# Reading a minibinder interface on a SnoaL-like polyketide cyclase

The target is a SnoaL-like polyketide cyclase family protein from Mycobacteriales, and the sequence shown may be one domain of it.

Target sequence: MSSTTAHLANYPARYFAAWNQRDIDVALAVIADDIEWIDPSLPEPLTDRAGAKWFFESAWAAFPDIVFEPVGQPLVDERLGRVAHEWVMRGNYTGSGFPPGVEPTGNRFELGGCDVWNVDASGRAVRVRAFYDAGDFVRQLGLA

Starting binder, a 77-residue minibinder: MSRETRENVEFWIEVYAKVFAIKVRKAEEEGDEEGLEDVEERKEIVEEFFKAAGIKRPGFKERIEERAQEILEELRR

The predicted pose of the binder on its target:
Amino acid sequence: MSSTTAHLANYPARYFAAWNQRDIDVALAVIADDIEWIDPSLPEPLTDRAGAKWFFESAWAAFPDIVFEPVGQPLVDERLGRVAHEWVMRGNYTGSGFPPGVEPTGNRFELGGCDVWNVDASGRAVRVRAFYDAGDFVRQLGLA
Amino acid sequence: MSRETRENVEFWIEVYAKVFAIKVRKAEEEGDEEGLEDVEERKEIVEEFFKAAGIKRPGFKERIEERAQEILEELRR
């Protein structure tokens, strides 16, 4: 395994740890300043670090016990500098923050998905693309 | 704008519109004037939220309000 392949393969664990620790300094350390973040929970992509910070903090406010559990091993595309990893996301909708302006329902959620990251030489994502069923998520949250 | 982004925008317009329409209808049925004011305040929170996230889709709030009114009229029947 090349050092670049190992570098990419280690990224998802750092990303999940950032979410699971709920530490904004850890989270921003894995995200590039000019991040492009595409997520079904966002009407449009985020395009900078301020947006990423807002998204992390809003999610943690709404879901203070959110946890991402990796499924299997990461899938590395070394040539394109990217890595994918399947996950299961769990938590309870007990706080306000996300979706904005919406009251928490107290509902528990559990949802599978996959992220794809493009990672730069310094180990930060320049692009995050999340894939999951937003309709299922919204139904579990009690909003549909 | 990609098809995926367009679909995400439409999806979230519908979610917010439904949430707001239901809250308005409930406040009306209960004669809850504070509930109606709360809905207006929450619409402002949505606007500030997307602005802070760097999401700059023009007319997003207006589309939510238009769709919410359609849903509300259905609920009033």
């Amino acid at each position: 395994m090349s050092s670049t392949t190992a570098h990419l393969a280690n990224y998802p664990a750092r990303y999940f740890a950032a979410w699971n620790q709920r530490d904004i300094d850890v989270a921003l350390a894995v995200i590039a300043d000019d991040i492009e973040w595409i997520d079904p929970s966002l009407p449009e992509p985020l395009t900078d670090r301020a947006g990423a910070k807002w998204f992390f903090e809003s999610a943690w406010a709404a879901f203070p016990d959110i946890v991402f559990e990796p499924v299997g091993q990461p899938l590395v595309d070394e040539r394109l500098g990217r890595v994918a990893h399947e996950w299961v996301m769990r938590g309870n909708y007990t706080g306000s923050g996300f979706p904005p302006g919406v009251e928490p329902t107290g509902n528990r959620f559990e949802l599978g998905g996959c992220d794809v990251w493009n990672v730069d030489a310094s180990g930060r994502a320049v692009r995050v693309r999340a894939f999951y069923d937003a309709g299922d998520f919204v139904r579990q949250l009690g909003l549909a | 704008m990609s098809r995926e982004t367009r679909e995400n925008v439409e999806f979230w317009i519908e979610v917010y519109a439904k949430v707001f329409a239901i809250k308005v209808r409930k406040a009306e049925e209960e004669g809850d004037e504070e509930g109606l004011e709360d809905v207006e305040e929450r619409k402002e929170i949505v606007e500030e939220f997307f602005k802070a996230a760097g999401i700059k889709r023009p007319g997003f709030k207006e589309r939510i309000e238009e769709r919410a009114q359609e849903i509300l009229e259905e609920l009033r029947r």

Every structure and every outcome below is computed by a prediction model; none has been measured in an experiment.

## Helix 1 and helix 2 across the target's loops

What happens when the starting design, the first current lead, takes F11Y in helix 1, I45L in helix 2 and R57A in the loop after helix 2? Predicted affinity stays about the same, so the lead is unchanged. F11 lies against the target's A134, G135 and V138, and Y11 keeps all of them. I45 touches P100 and G101, while L45 keeps only G101. R57 has no lasting contact, whereas A57 rests on P43 and its backbone hydrogen-bonds to the target's E44. The close match in size between old and new side chains at 11 and 45 may explain why so little changes.

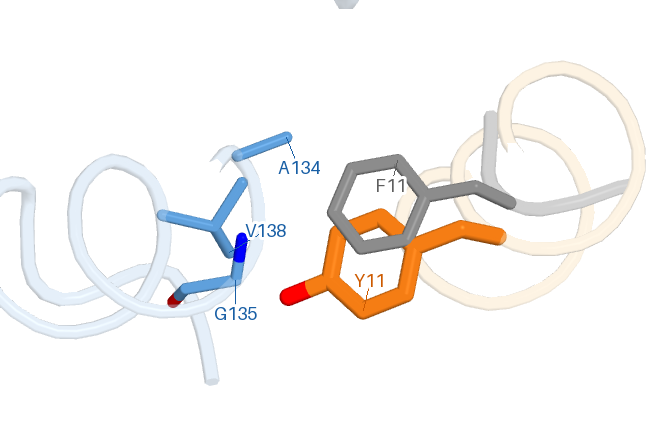
Close-up of F11Y in trial 1 with the target's A134, G135 and V138; the old side chain is gray, the new one orange and the target's residues blue. The close-ups each come from a single predicted structure, whose polar contacts are dashed; some don't hold up in repeat predictions, and the text doesn't count them.

Trial 2 returns to the same lead with F11Y + V15L + R57K. Does a longer side chain at 15, further along helix 1, fit? The trio ranks far lower and is dropped. In the lead, V15 sits against the target's V138, close to F11's own patch. The model gives no reliable placement for the mutated binder, so there are no new contacts to compare. F11Y also appears in trial 1 without a loss, which makes it an unlikely sole cause, but nothing here separates V15L from R57K.

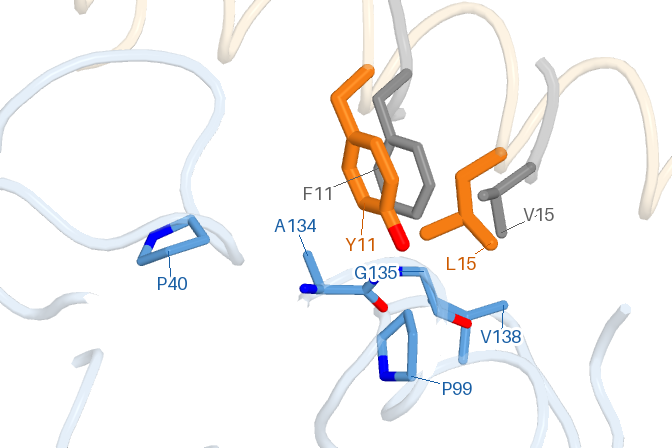
Close-up of F11Y and V15L in trial 2 with the target's P40, P99, A134, G135 and V138.

Can helix 2 trade R42 and F49 for uncharged, flexible or branched side chains, as R42I + F49M? Predicted affinity falls far below the lead, which stays in place. R42 normally forms a salt bridge with the target's E103 and hydrogen-bonds to the backbone of G101, while F49 covers W54 and P100. Again the model offers no trustworthy pose. Isoleucine cannot supply arginine's positive charge beside E103, which may contribute, though the share of F49M is unknown.

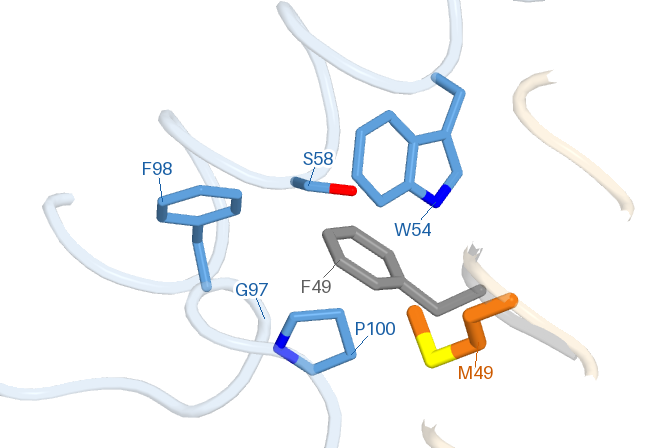
Close-up of F49M in trial 3 with the target's W54, S58, G97, F98 and P100.

## The P43–E44 loop

Trial 4 makes three mutations around the target's P43 and E44: V9I in helix 1, F50Y near the end of helix 2 and I55M in the loop beyond it. Does this rearranged cluster help? It ranks far higher than the starting design and becomes the current lead. V9 touches P43 alone, and I9 reaches E44 as well. F50 sits on P43, and Y50 adds P100. M55 keeps I55's contacts with P43 and E44. The extra bulk at 9 and 50 probably covers the loop more fully, but the three mutations arrive together and none can claim the gain.

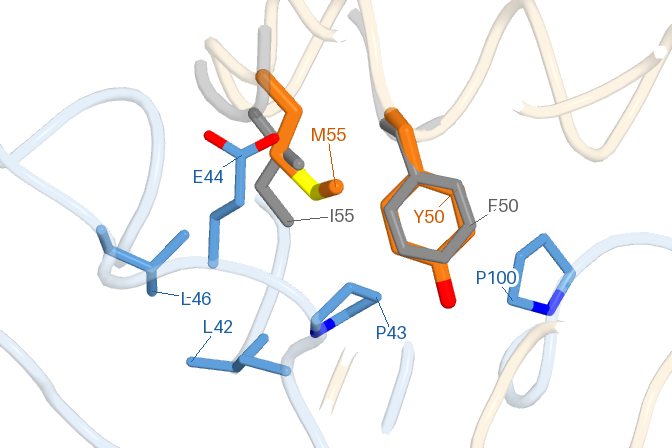
Close-up of I55M and F50Y in trial 4 with the target's L42, P43, E44, L46 and P100.

What if W12, in the middle of helix 1, becomes the smaller W12I? This single mutation sends predicted affinity far down, and the lead is kept. W12 hydrogen-bonds to the backbone of the target's P40 and lies against S41, P43, F98, P99 and V138. I12 keeps S41 and P43 and picks up L42, but loses the hydrogen bond and its hold on F98, P99 and V138. Isoleucine is smaller and has no side-chain group that can hydrogen-bond, a likely reason for the drop.

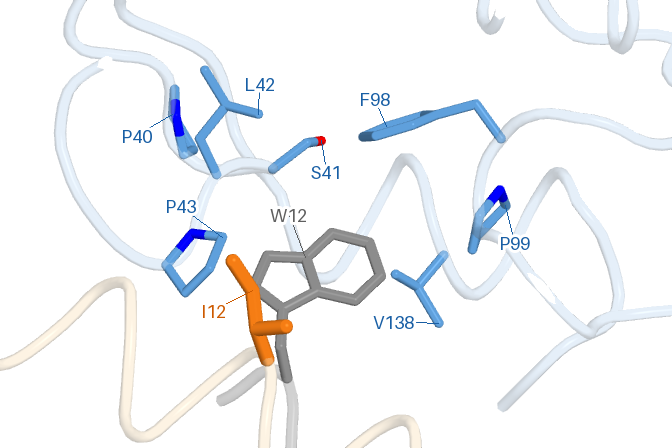
Close-up of W12I in trial 5 with the target's P40, S41, L42, P43, F98, P99 and V138.

Trial 6 pairs A52S, in helix 2, with R57H, in the following loop. Is a neutral or weakly charged residue a fair exchange for an arginine near the target's E44? The pair ranks higher, and both mutations are carried forward. A52 touches W54, and S52 loses that contact. R57 forms a salt bridge with E44; H57 gives it up, but its backbone now hydrogen-bonds to E44, as does that of the neighboring K56. Those backbone bonds may make up for the lost charge pairing, though the trial does not show which mutation matters.

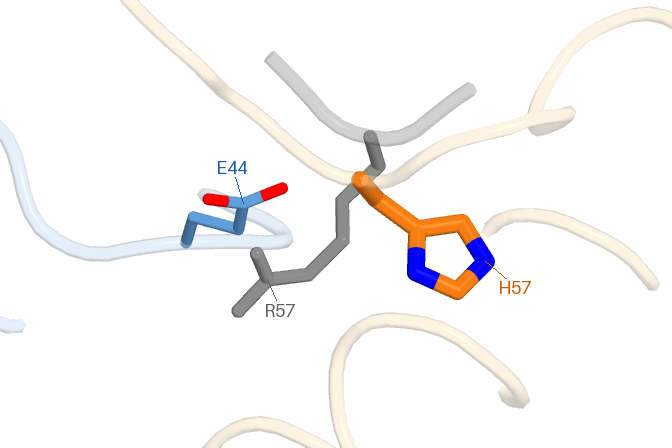
Close-up of R57H in trial 6 with the target's E44.

## The helix 1 face, from P43 to V138

Would helix 1 accept more polar side chains? Trial 7 tests I9T + F11Y, with I45L added on helix 2. The set ranks lower than the current lead and is set aside. T9 exchanges I9's packing on P43 and E44 for a hydrogen bond to the backbone of P43. Y11 now touches only V138, and L45 has just a marginal contact with G101. Because F11Y and I45L cost nothing noticeable in trial 1, the smaller, more polar threonine is the likelier culprit, although that earlier test used a different lead.

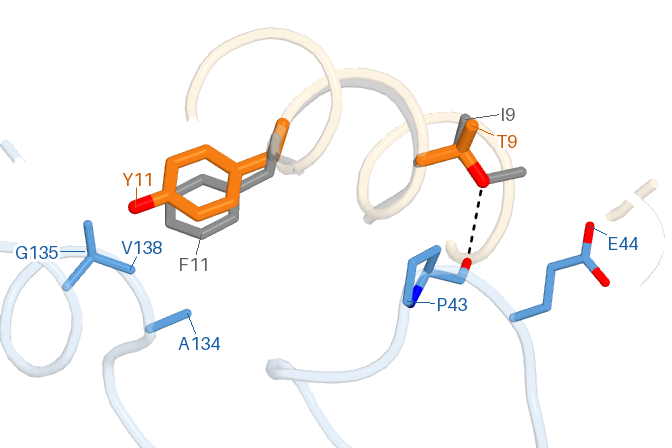
Close-up of F11Y and I9T in trial 7 with the target's P43, E44, A134, G135 and V138.

Trial 8 combines F11L with K56Y, in the loop, and F60W, at helix 3. Can leucine stand in for phenylalanine while bulkier rings arrive elsewhere? Predicted affinity drops far below the lead, so none of the three is kept. L11 still meets A134 and V138 but loses G135. Y56 has no lasting contact, and the backbone hydrogen bonds from 56 and 57 to the target's E44 both disappear. W60 does settle on P43. The loosened hold on E44 is one possible reason, but the mutations cannot be told apart.

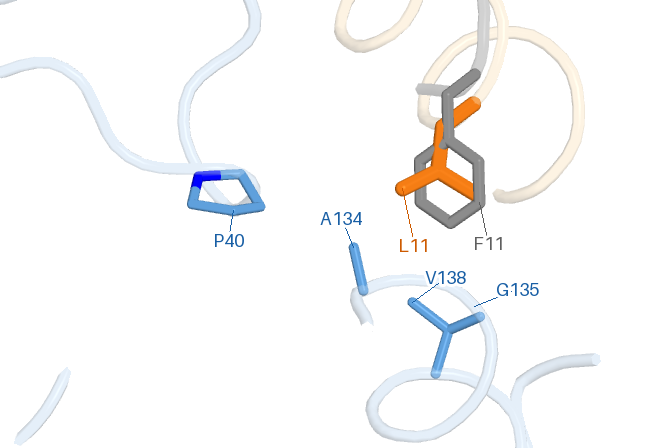
Close-up of F11L in trial 8 with the target's P40, A134, G135 and V138.

Does position 50 need its aromatic ring, or will Y50L do? With this mutation alone, the design ranks lower and the lead holds. Y50 rests on the target's P43 and P100; L50 keeps no lasting contact with either. Leucine is smaller and lacks the flat ring that often packs well on proline, which fits the loss.

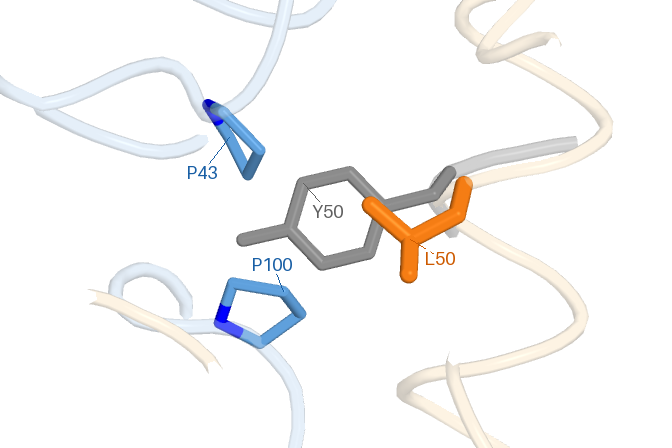
Close-up of Y50L in trial 9 with the target's P43 and P100.

Next come V15A on helix 1, F49L on helix 2 and F60W on helix 3, all in trial 10. Can the interface absorb trimming at two places and a larger ring at a third? It ranks far lower, and the lead carries on unchanged. A15 loses V138. L49 keeps P100 but lets go of W54 and S58. W60, unlike its counterpart in trial 8, finds no lasting contact. Smaller side chains at 15 and 49 leave less surface covered, a plausible reason, yet F60W is present too and the blame cannot be divided.

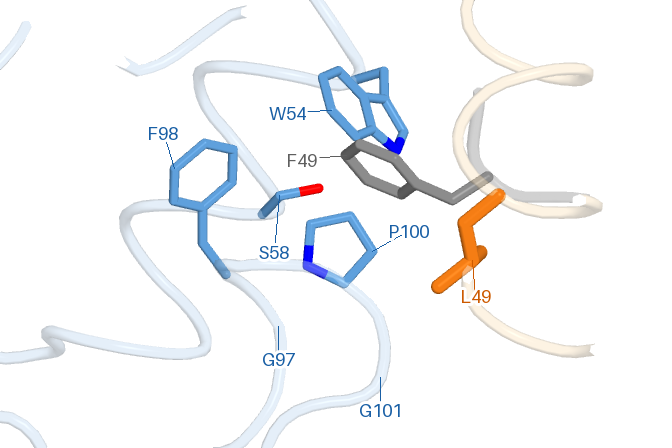
Close-up of F49L in trial 10 with the target's W54, S58, G97, F98, P100 and G101.

Trial 11 asks whether added bulk in one place can pay for polarity in another: I9M + F11N on helix 1, with A53L on helix 2. The answer is a fall in predicted affinity, and the lead is retained. M9 preserves the contacts with P43 and E44. L53 gains L46, G51, W54 and F55 of the target, where A53 has only a marginal touch. N11, however, loses the whole A134, G135 and V138 patch. Asparagine is small and polar, a poor match for that largely nonpolar surface, so it is the leading suspect rather than a proven cause.

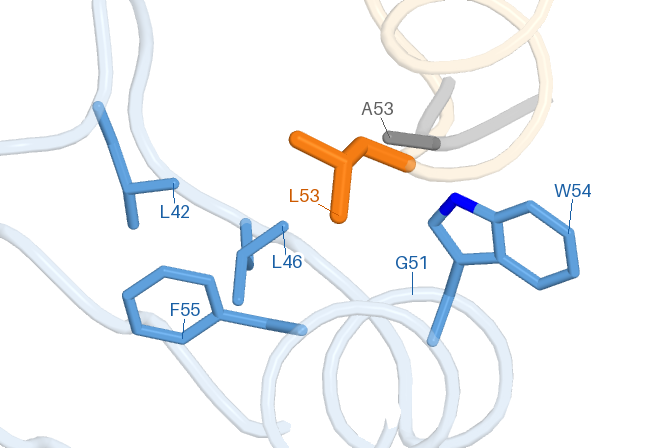
Close-up of A53L in trial 11 with the target's L42, L46, G51, W54 and F55.

## Helix 2 beside E103, W54 and P100

How much does R42 depend on its charge? Trial 12 makes only R42Q, which keeps a polar side chain but removes the positive charge. The mutant ranks lower, so R42 remains. Arginine bonds to the backbone of G101 and pairs with the target's E103; Q42 merely packs on G101. A neutral glutamine cannot form a salt bridge, which probably accounts for much of the loss.

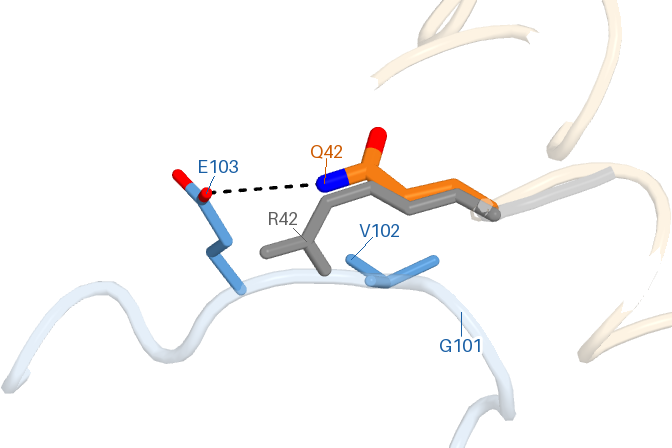
Close-up of R42Q in trial 12 with the target's G101, V102 and E103.

Now consider F49E, a buried-looking aromatic exchanged for a charged side chain, with nothing else altered. Predicted affinity rises, and F49E joins the current lead. F49 packs on W54, S58 and P100. E49 stays against P100, gives up S58 and forms a hydrogen bond with W54, while the binder's Y50 and A53 also come to rest on W54. Glutamate's polar group can make a bond that phenylalanine's ring side chain cannot, a reasonable explanation for the gain.

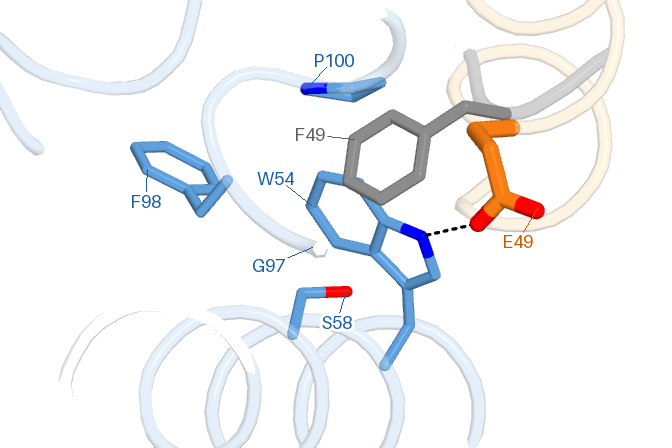
Close-up of F49E in trial 13 with the target's W54, S58, G97, F98 and P100.

Is there more to win nearby with V46T, one turn earlier on helix 2? Predicted affinity is essentially level, and the lead keeps V46. Valine only grazes P100 and G101; T46 hydrogen-bonds to the backbone of P100. The two side chains are nearly the same size, so the swap may disturb little, but the contacts do not say why the new bond brings no visible benefit.

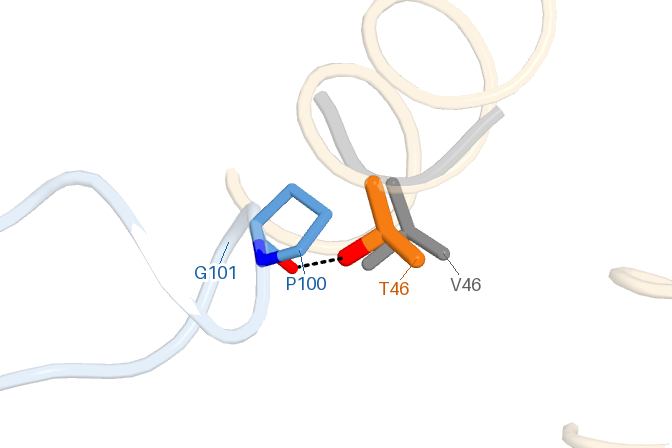
Close-up of V46T in trial 14 with the target's P100 and G101.

Trial 15 changes charge at both ends of the interface, with E4K at the start of helix 1 and E49Q on helix 2. Do these negative charges matter? The double mutant ranks about level with the lead, which is not replaced. K4 loses E4's salt bridge with the target's R129, as expected when two positive charges face each other. Q49 keeps the hydrogen bond with W54 and the packing on P100, and adds packing on W54. Glutamine's ability to hydrogen-bond may be why it serves as well as glutamate, unless one mutation is masking the other.

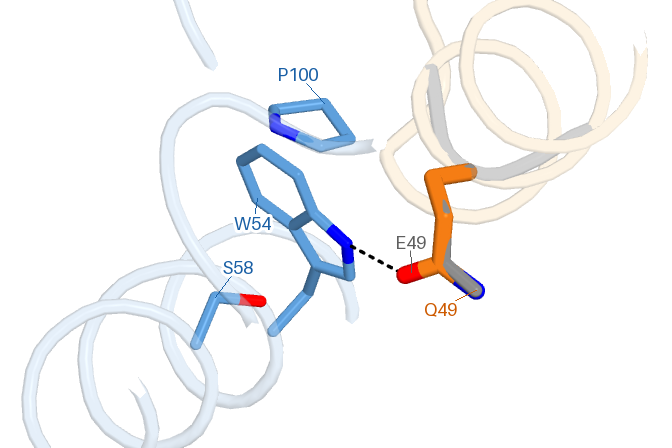
Close-up of E49Q in trial 15 with the target's W54, S58 and P100.

## Back to the D39–E44 loop

Can the binder take N8R on helix 1, Y50F on helix 2 and H57R in the loop at once? Trial 16 ranks lower, and the lead stands. N8 hydrogen-bonds to the backbone of D39 and L42 and packs on P43. R8 keeps D39 and P43 and gains P40, but loses the bond to L42. F50 holds all of Y50's packing, and R57 keeps its backbone bond to E44 while adding packing there. The lost L42 bond may matter, but the contacts alone do not settle it.

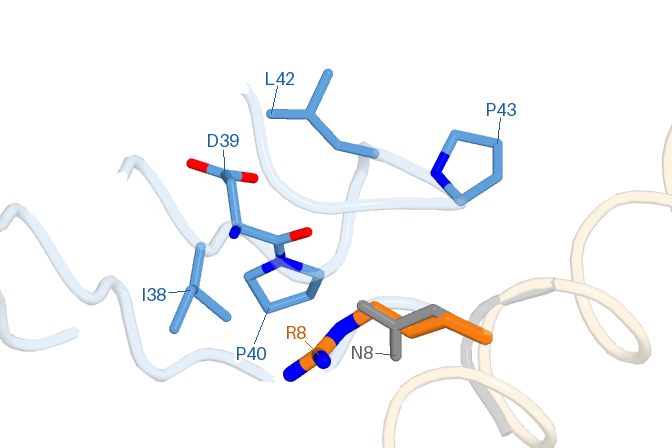
Close-up of N8R in trial 16 with the target's I38, D39, P40, L42 and P43.

The best design overall is therefore the lead set in trial 13, carrying V9I + F50Y + I55M + A52S + R57H + F49E. It ranks far higher than the starting design, and its predicted interface is confident.

Best design: MSRETRENIEFWIEVYAKVFAIKVRKAEEEGDEEGLEDVEERKEIVEEEYKSAGMKHPGFKERIEERAQEILEELRR

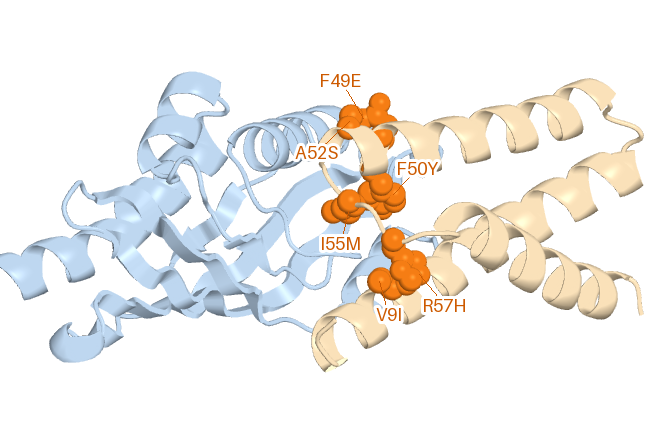
The whole final complex, with the target in pale blue, the binder in pale orange and the side chains that differ from the start as orange spheres.

## What this target wants from a binder

The predictions favor a helix 1 that is mostly nonpolar where it crosses the target. W12 is the clearest anchor: it needs a large aromatic that can also hydrogen-bond near P40, and isoleucine fails alone. At 11, an aromatic suits A134, G135 and V138; leucine and asparagine appear only in losing combinations, so the case against them is suggestive. Isoleucine at 9 and valine at 15 are sensible choices, with the same caution.

On helix 2, position 42 wants arginine's positive charge for E103, since glutamine alone ranks lower. Position 50 wants an aromatic ring over P43 and P100; leucine alone ranks lower, and whether tyrosine truly beats phenylalanine is unresolved. Position 49 favors a side chain that can hydrogen-bond with W54: glutamate beats phenylalanine, and glutamine looks comparable.

Near the target's E44, backbone hydrogen bonds from 56 and 57 accompany the better designs, but no trial isolates them. Tryptophan at 60 is best avoided for now, as it occurs only in designs that rank far lower. Position 46 tolerates threonine, and the salt bridge from E4 to R129 may be dispensable. Above all, the predictions warn against shrinking the aromatics at 12 and 50 or removing the charge at 42.